Editing a minibinder against bacterial TsaE

The starting design was a 70-residue minibinder modelled against the bacterial tRNA threonylcarbamoyladenosine biosynthesis protein TsaE. All structures and outcomes here were computed, and none came from an assay.

Target: MTASEVYETASPEATEALGEALSKGFKSGDVIALIGELGAGKTCFVRGAAKGIGAVSRVKSPSFTLVNIYEGGKFALYHLDLYRLSNADEFYNAGLEEYVYARGVCVIEWADKVPALLKDCGVVIRFTHSGEKERVITVERRDE

Starting design: MRIRVGDEIIDIRLYRRNGLFFAEVAFPDGKERFIVLGPSLEELLEAIAELAAALEEEEERRRRRRRRRR

Folding the sequences together gives this model.
């Protein structure tokens, strides 16, 4: 692990804006883990990232989806939310590794449900509460 | 299968994989797809209905904002 950046946001809108700004540095092949408690801003960040690559999102933060696929932007963005999976076997049984290794960027919420995936994540973004609406967002990039 | 939800036409493909039920939801412009999981068919259909309702709600909100600006 060779680089770490820390950001502070005071609102969901600022977290979305951070996602938008940081997505300009994403590159095809990136696999990004989003780690944080429920409601910590992970999905808000992803909405911003989709916007930053020029994708269109029709609904806000649909909590019932397993995979959201955004095409039509700079690259394909695959948003996986593993919250509802019972175990790592369900990840493979659902065929989700297809999205992790596809061309484009894969962003994975709750990636620690499949520990083997963490080894493939070159970027880890951690979301922590620092107040009711305030967040500390840490971006860690791993050595290649 | 194509169905209308508000002003959108969506394509829904239902499938099973390893005992789980899935729906792939796609739009004609090819810019967005959703995959929804249900442990049972009934739960999958409920999730699809929730998605359809969310799409209609968001479209209506956009229409109301445009009318108020006029």
């Amino acid at each position: 692990m060779t680089a770490s950046e820390v950001y502070e946001t005071a609102s969901p809108e600022a977290t979305e804006a951070l996602g938008e700004a940081l997505s300009k540095g994403f590159k095809s092949g990136d696999v990004i883990a989003l780690i944080g408690e429920l409601g910590a801003g992970k999905t808000c960040f992803v909405r911003g990232a989709a916007k930053g690559i020029g994708a269109v999102s029709r609904v806000k933060s649909p909590s019932f989806t397993l995979v959201n696929i955004y095409e039509g932007g700079k690259f394909a963005l695959y948003h996986l939310d593993l919250y509802r999976l019972s175990n790592a076997d369900e990840f493979y049984n659902a065929g989700l590794e297809e999205y992790v290794y596809a061309r484009g960027v894969c962003v994975i919420e709750w990636a620690d449900k499949v520990p083997a995936l963490l080894k493939d994540c070159g970027v880890v973004i951690r979301f922590t509460h620092s107040g009711e609406k305030e967040r500390v967002i840490t971006v860690e990039r791993r050595d290649e | 299968m194509r169905i209308r939800v508000g002003d959108e036409i969506i394509d829904i493909r239902l499938y099973r994989r390893n005992g789980l039920f899935f729906a792939e939801v796609a739009f004609p412009d090819g810019k967005e797809r959703f995959i929804v999981l249900g442990p049972s068919l009934e739960e999958l259909l409920e999730a699809i209905a929730e998605l359809a309702a969310a799409l209609e709600e968001e479209e209506e909100r956009r229409r109301r904002r445009r009318r108020r600006r006029r």

The binder's fourth strand lay along a target strand, with backbone hydrogen bonds from Arg33 to target Ile69 and from Ile35 to target Leu66 and Val67. Its helix rested against target Val59 and Phe64, while binder Glu8, Asp29 and Glu32 formed salt bridges with target Arg58. This was the first baseline, the running best against which each design was compared.

The first design, p.Glu8Leu, removed the second strand's salt bridge to target Arg58. Predicted affinity rose, and the edit was kept. Leu8 made no lasting target contact, so the contacts did not explain the gain.

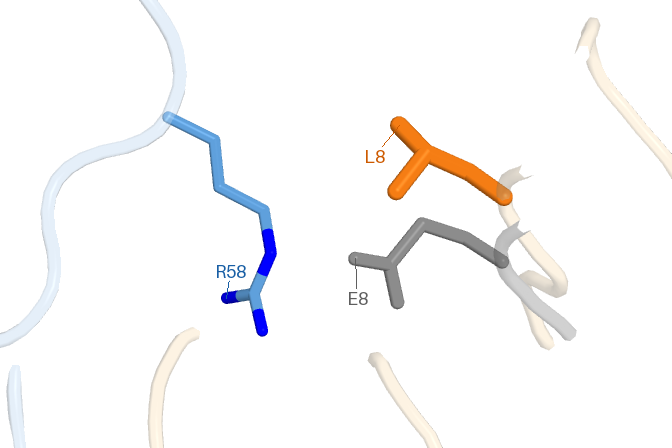
The p.Glu8Leu site with target Arg58, showing the old side chain in gray, the new one in orange and target residues in blue. Here and below, any dashes link polar atoms that lie close in one sampled model; some don't hold up in repeat predictions, and the text doesn't count them.

In p.Lys31Gln + p.Gly38Glu, the loop lysine had touched target Val56, Glu71 and Gly72, while the fourth-strand glycine had no steady partner. The design ranked lower and was dropped. Gln31 lost Val56, and Glu38 formed a salt bridge with target Arg84. Replacing glycine may have strained the strand, but neither edit was isolated.

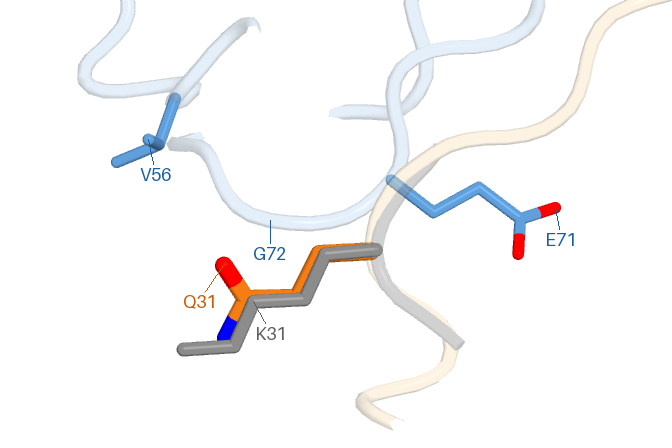
The p.Lys31Gln site with target Val56, Glu71 and Gly72.

Next, p.Glu32Asn shortened a fourth-strand residue that touched target Ser57 and Tyr70 and held Arg58 by both its charge and its backbone. The modelled interaction got weaker, so Glu32 stayed. Asn32 hydrogen-bonded to target Asn68 and Ile69 instead, probably being too short to reach the Arg58 backbone.

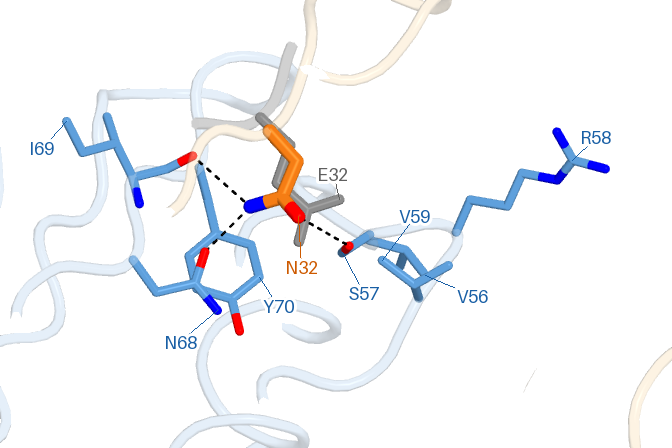
The p.Glu32Asn site with target Ser57, Arg58, Asn68, Ile69 and Tyr70.

The design p.Arg17Asn + p.Phe27Tyr + p.Asp29Lys changed strand residues lying against target Ala94 and Arg58, respectively, and a loop aspartate paired with Arg58. Predicted affinity fell sharply, and the baseline stood. The binder could not be placed reliably. Repulsion between Lys29 and target Arg58 was plausible, though any of the edits could have contributed.

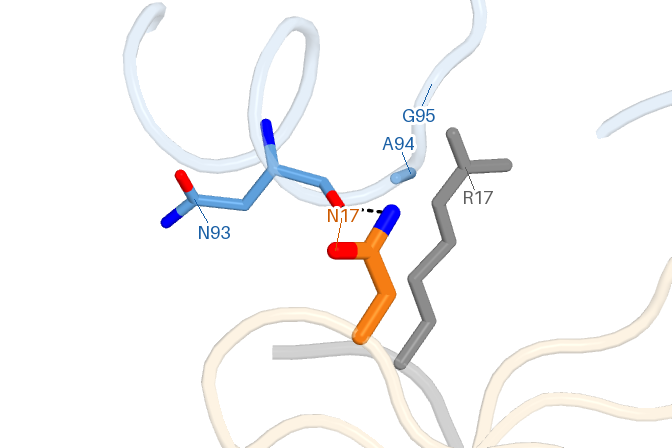
The p.Arg17Asn site with target Asn93, Ala94 and Gly95.

With p.Arg33Pro, the fourth strand lost an arginine that paired with target Ile69 and formed a salt bridge to Glu71. The edit was expected to hurt badly and was discarded. No dependable binding arrangement emerged. Proline lacks a backbone amide hydrogen and fits strands poorly, so it likely broke the pairing.

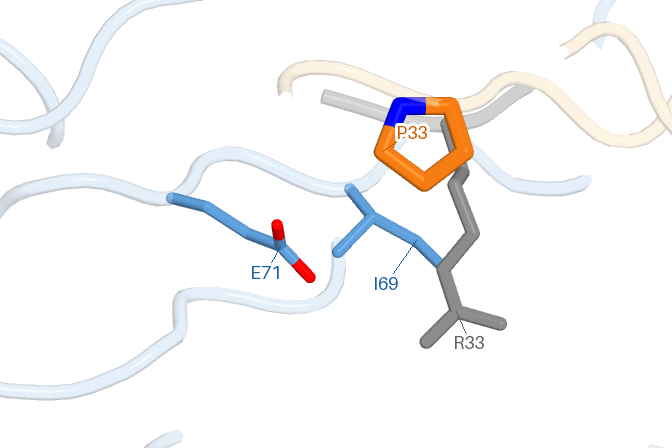
The p.Arg33Pro site with target Ile69 and Glu71.

In p.Phe34Ile + p.Pro39Lys, the fourth-strand phenylalanine had rested on target Val59, Thr65 and Asn68, and the loop proline had no regular contact. The pair was predicted to boost binding and joined the baseline. Ile34 only grazed the target, while Lys39 gained a hydrogen bond to target Ser86 and a salt bridge to Glu90. Binder Glu43 also paired with target Arg84. These polar links may have outweighed the reduced packing and the loss of binder Glu32's salt bridge.

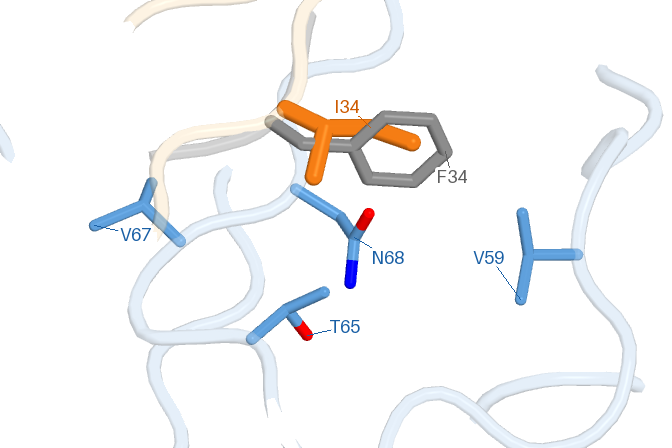
The p.Phe34Ile site with target Val59, Thr65, Val67 and Asn68.

The design p.Asp29Tyr + p.Arg33Asp + p.Leu55Asp replaced the charged partners of target Arg58 and Glu71, along with a helix leucine against Val59. It ranked far lower and was set aside. With no trustworthy complex to inspect, the cause was uncertain: Asp33 may have repelled target Glu71, and Asp55 would have put charge against a nonpolar surface.

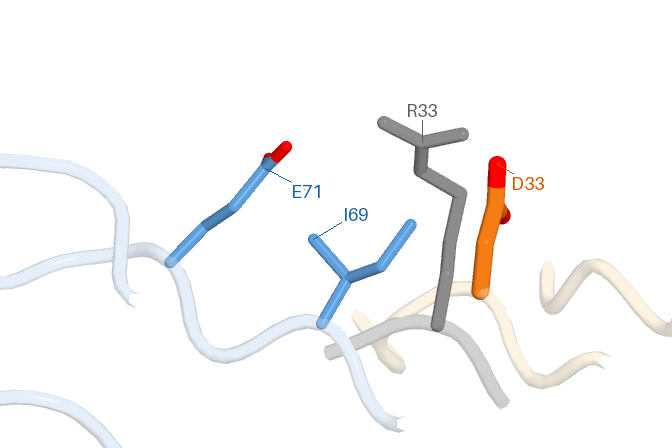
The p.Arg33Asp site with target Ile69 and Glu71.

In p.Leu20His + p.Lys31Val, the third-strand leucine had covered target Asn93 and Ala94, and the lysine had met Glu71 and Gly72. The pair was predicted to diminish binding and was not kept. Val31 preserved the lysine's contacts, whereas His20 merely brushed target Glu90, making lost leucine packing the likelier cause.

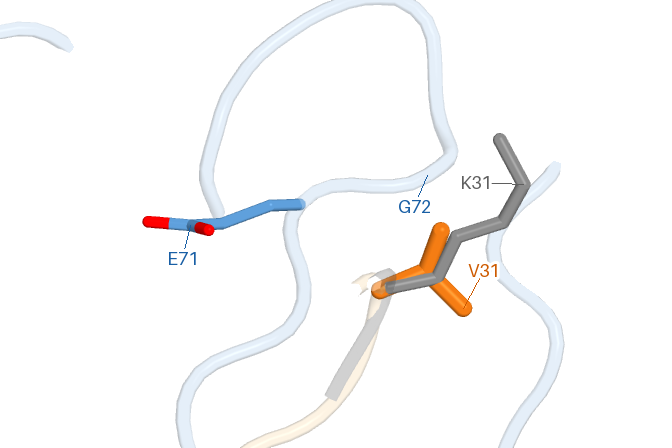
The p.Lys31Val site with target Glu71 and Gly72.

Then p.Arg33Ile + p.Arg62Lys altered the arginine contacting target Ile69 and Glu71, and a helix arginine close to the like-charged target Arg58. Predicted affinity was about unchanged, and the baseline stood. Ile33 kept the backbone pairing without the salt bridge, Lys62 had no stable partner, and binder Ile35 lost target Tyr99. The backbone at position 33 seemed more important than the charge, although relieved repulsion could have masked a cost.

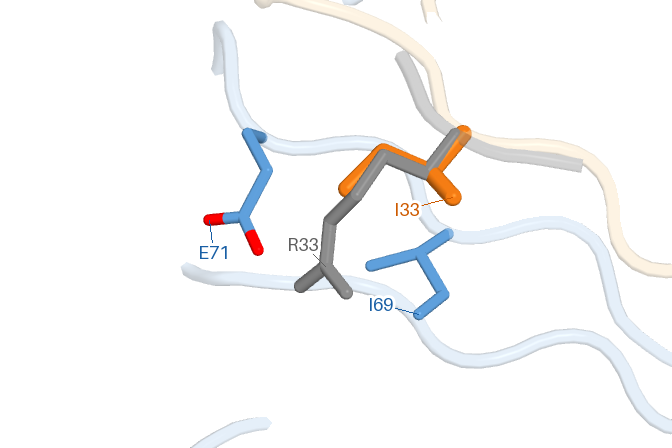
The p.Arg33Ile site with target Ile69 and Glu71.

The edit p.Glu32Gln neutralized a residue touching target Arg58 and Tyr70. It ranked about level and was not adopted. Gln32 retained the hydrogen bond to the Arg58 backbone and reached target Ser57 and Asn68. Beside the asparagine result, this suggested that length mattered more than charge.

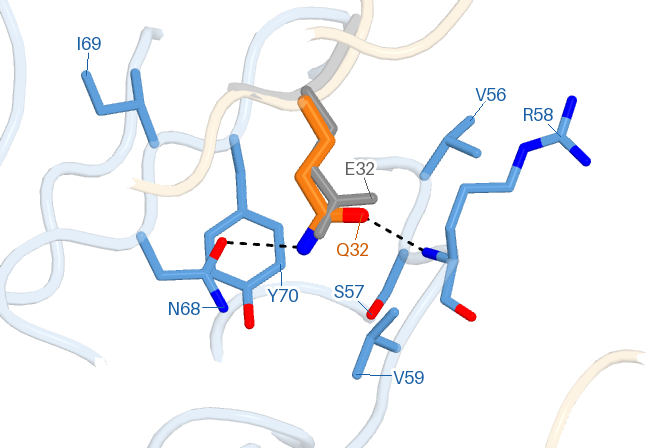
The p.Glu32Gln site with target Ser57, Arg58, Asn68 and Tyr70.

In p.Ile3Leu + p.Lys31Gln, the first-strand isoleucine had no steady target contact, and the lysine adjoined target Glu71 and Gly72. The modelled interaction stayed much the same, and neither edit was retained. Leu3 remained unengaged, and Gln31 kept both contacts, probably because a backbone hydrogen bond does not require lysine.

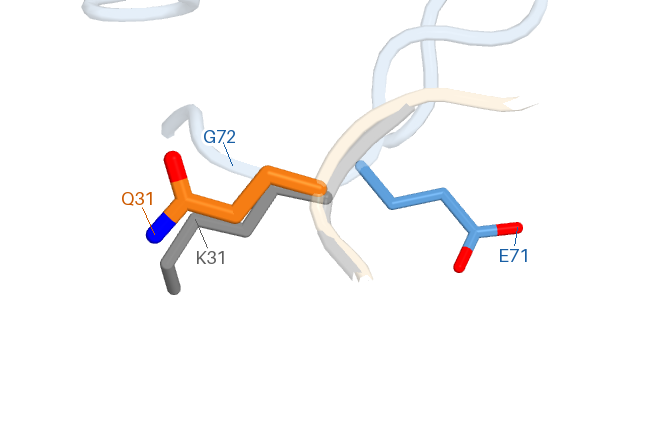
The p.Lys31Gln site with target Glu71 and Gly72.

The design p.Arg17Ile + p.Arg62Leu removed one arginine that touched target Ala94 and paired with Glu98, and another near target Arg58. It was expected neither to help nor to hurt, so both arginines stayed. Ile17 skimmed target Asn93, Leu62 made no lasting contact, and binder Glu32 regained its salt bridge to Arg58. Losses and gains may have cancelled.

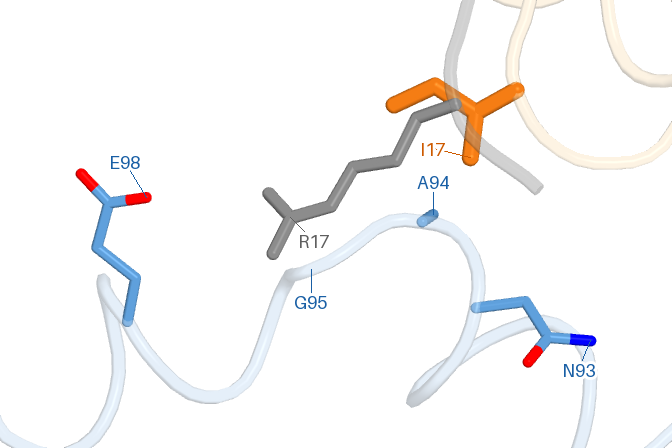
The p.Arg17Ile site with target Asn93, Ala94, Gly95 and Glu98.

The edit p.Leu51Trp enlarged a helix residue resting on target Phe64. Predicted affinity held about steady, and Leu51 remained. Trp51 met target Pro62 and hydrogen-bonded to the Lys60 backbone, but neither it nor binder Glu50 retained contact with Phe64, apparently an even trade.

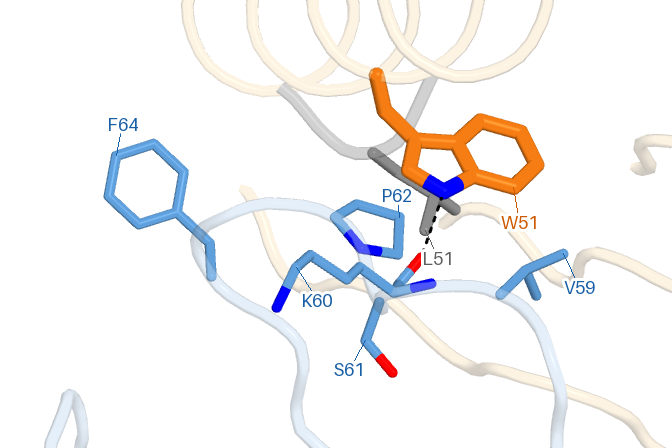
The p.Leu51Trp site with target Lys60, Pro62 and Phe64.

In p.Ile12Val + p.Ala47Leu, the second-strand isoleucine had no regular partner, and the helix alanine scarcely reached target Phe64 and Arg84. The modelled interaction got stronger, and both edits were carried forward. Val12 stayed unengaged, while Leu47 settled against Phe64. Fuller nonpolar cover of that ring was the likely reason, though the edits were not tested separately.

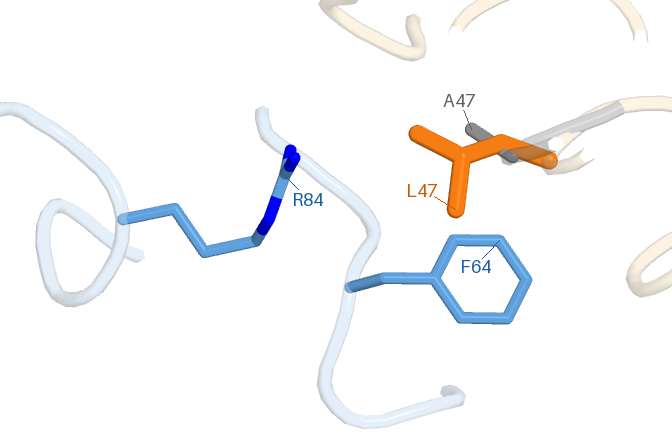
The p.Ala47Leu site with target Phe64 and Arg84.

In p.Phe22Leu + p.Leu37Met + p.Glu58Gln, third-strand Phe22 had touched target Ala94, fourth-strand Leu37 had met target Leu66 and Arg84, and helix Glu58 had grazed target Arg58. The design ranked higher and became the baseline. Leu22 made only light contact, Met37 spanned target Leu66 and Leu85, and Gln58 lay against target Lys60 and hydrogen-bonded to its backbone. Methionine's flexible reach and the new hydrogen bond may both have contributed.

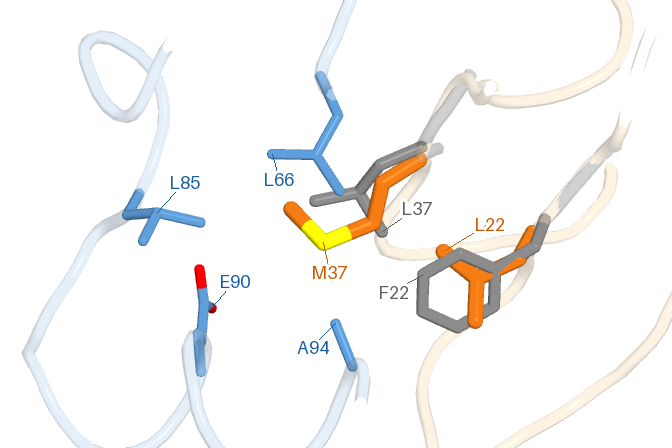
The p.Leu37Met + p.Phe22Leu sites with target Leu66, Leu85, Glu90 and Ala94.

The design p.Asp7Glu + p.Gly30Val + p.Lys31Gln changed loop residues: Asp7 had no stable partner, Gly30 brushed target Glu71, and Lys31 touched target Val56 and Glu71. It ranked about the same and was not adopted. Val30 leaned on target Arg58, Glu7 grazed it, and Gln31 kept the backbone bond to Glu71. Losses elsewhere, including binder Ile35's contact with target Tyr99, may have offset the additions.

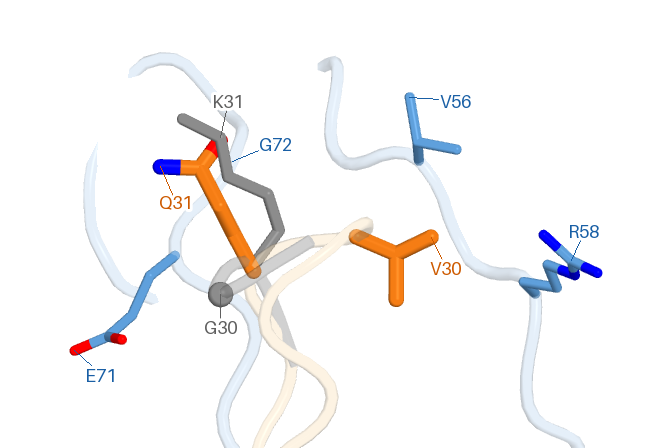
The p.Lys31Gln + p.Gly30Val sites with target Val56, Arg58, Glu71 and Gly72.

The best design overall carried p.Glu8Leu + p.Ile12Val + p.Phe22Leu + p.Phe34Ile + p.Leu37Met + p.Pro39Lys + p.Ala47Leu + p.Glu58Gln. It ranked far higher than the start, and its interface was predicted with confidence.

Final design: MRIRVGDLIIDVRLYRRNGLFLAEVAFPDGKERIIVMGKSLEELLELIAELAAALEEQEERRRRRRRRRR

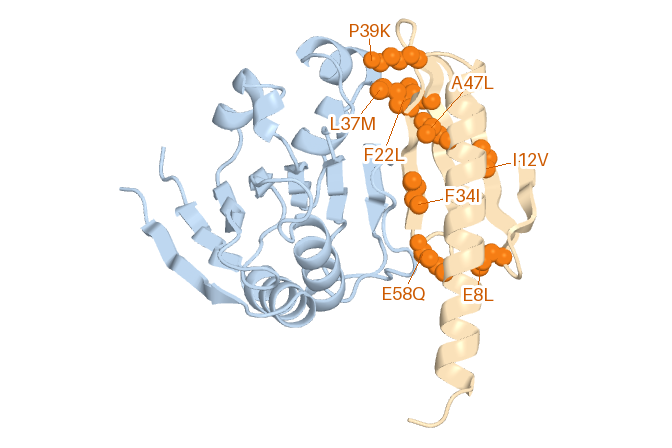
The whole final complex, with the target in pale blue, the binder in pale orange and side chains that differ from the start as orange spheres.

The predictions favored a binder whose residues 31, 33 and 35 paired through their backbones with the target stretch from Leu66 to Glu71, and whose residue 32 was long and polar enough to bond to the target Arg58 backbone. Around that core they favored nonpolar side chains: Leu47 and Leu51 on target Phe64, Leu55 on Val59, Met37 on Leu66 and Leu85, and Leu20 on Asn93 and Ala94. At the edges they favored Lys39 beside target Glu90 and Gln58 beside target Lys60, although most of these preferences came from combined edits.

The predictions argued against proline at binder position 33 and the shorter asparagine at 32. Less certainly, they disfavored like charges at 29 and 33 facing target Arg58 and Glu71, acids at 38 and 55, and histidine at 20. An added salt bridge alone was no guarantee of stronger predicted binding.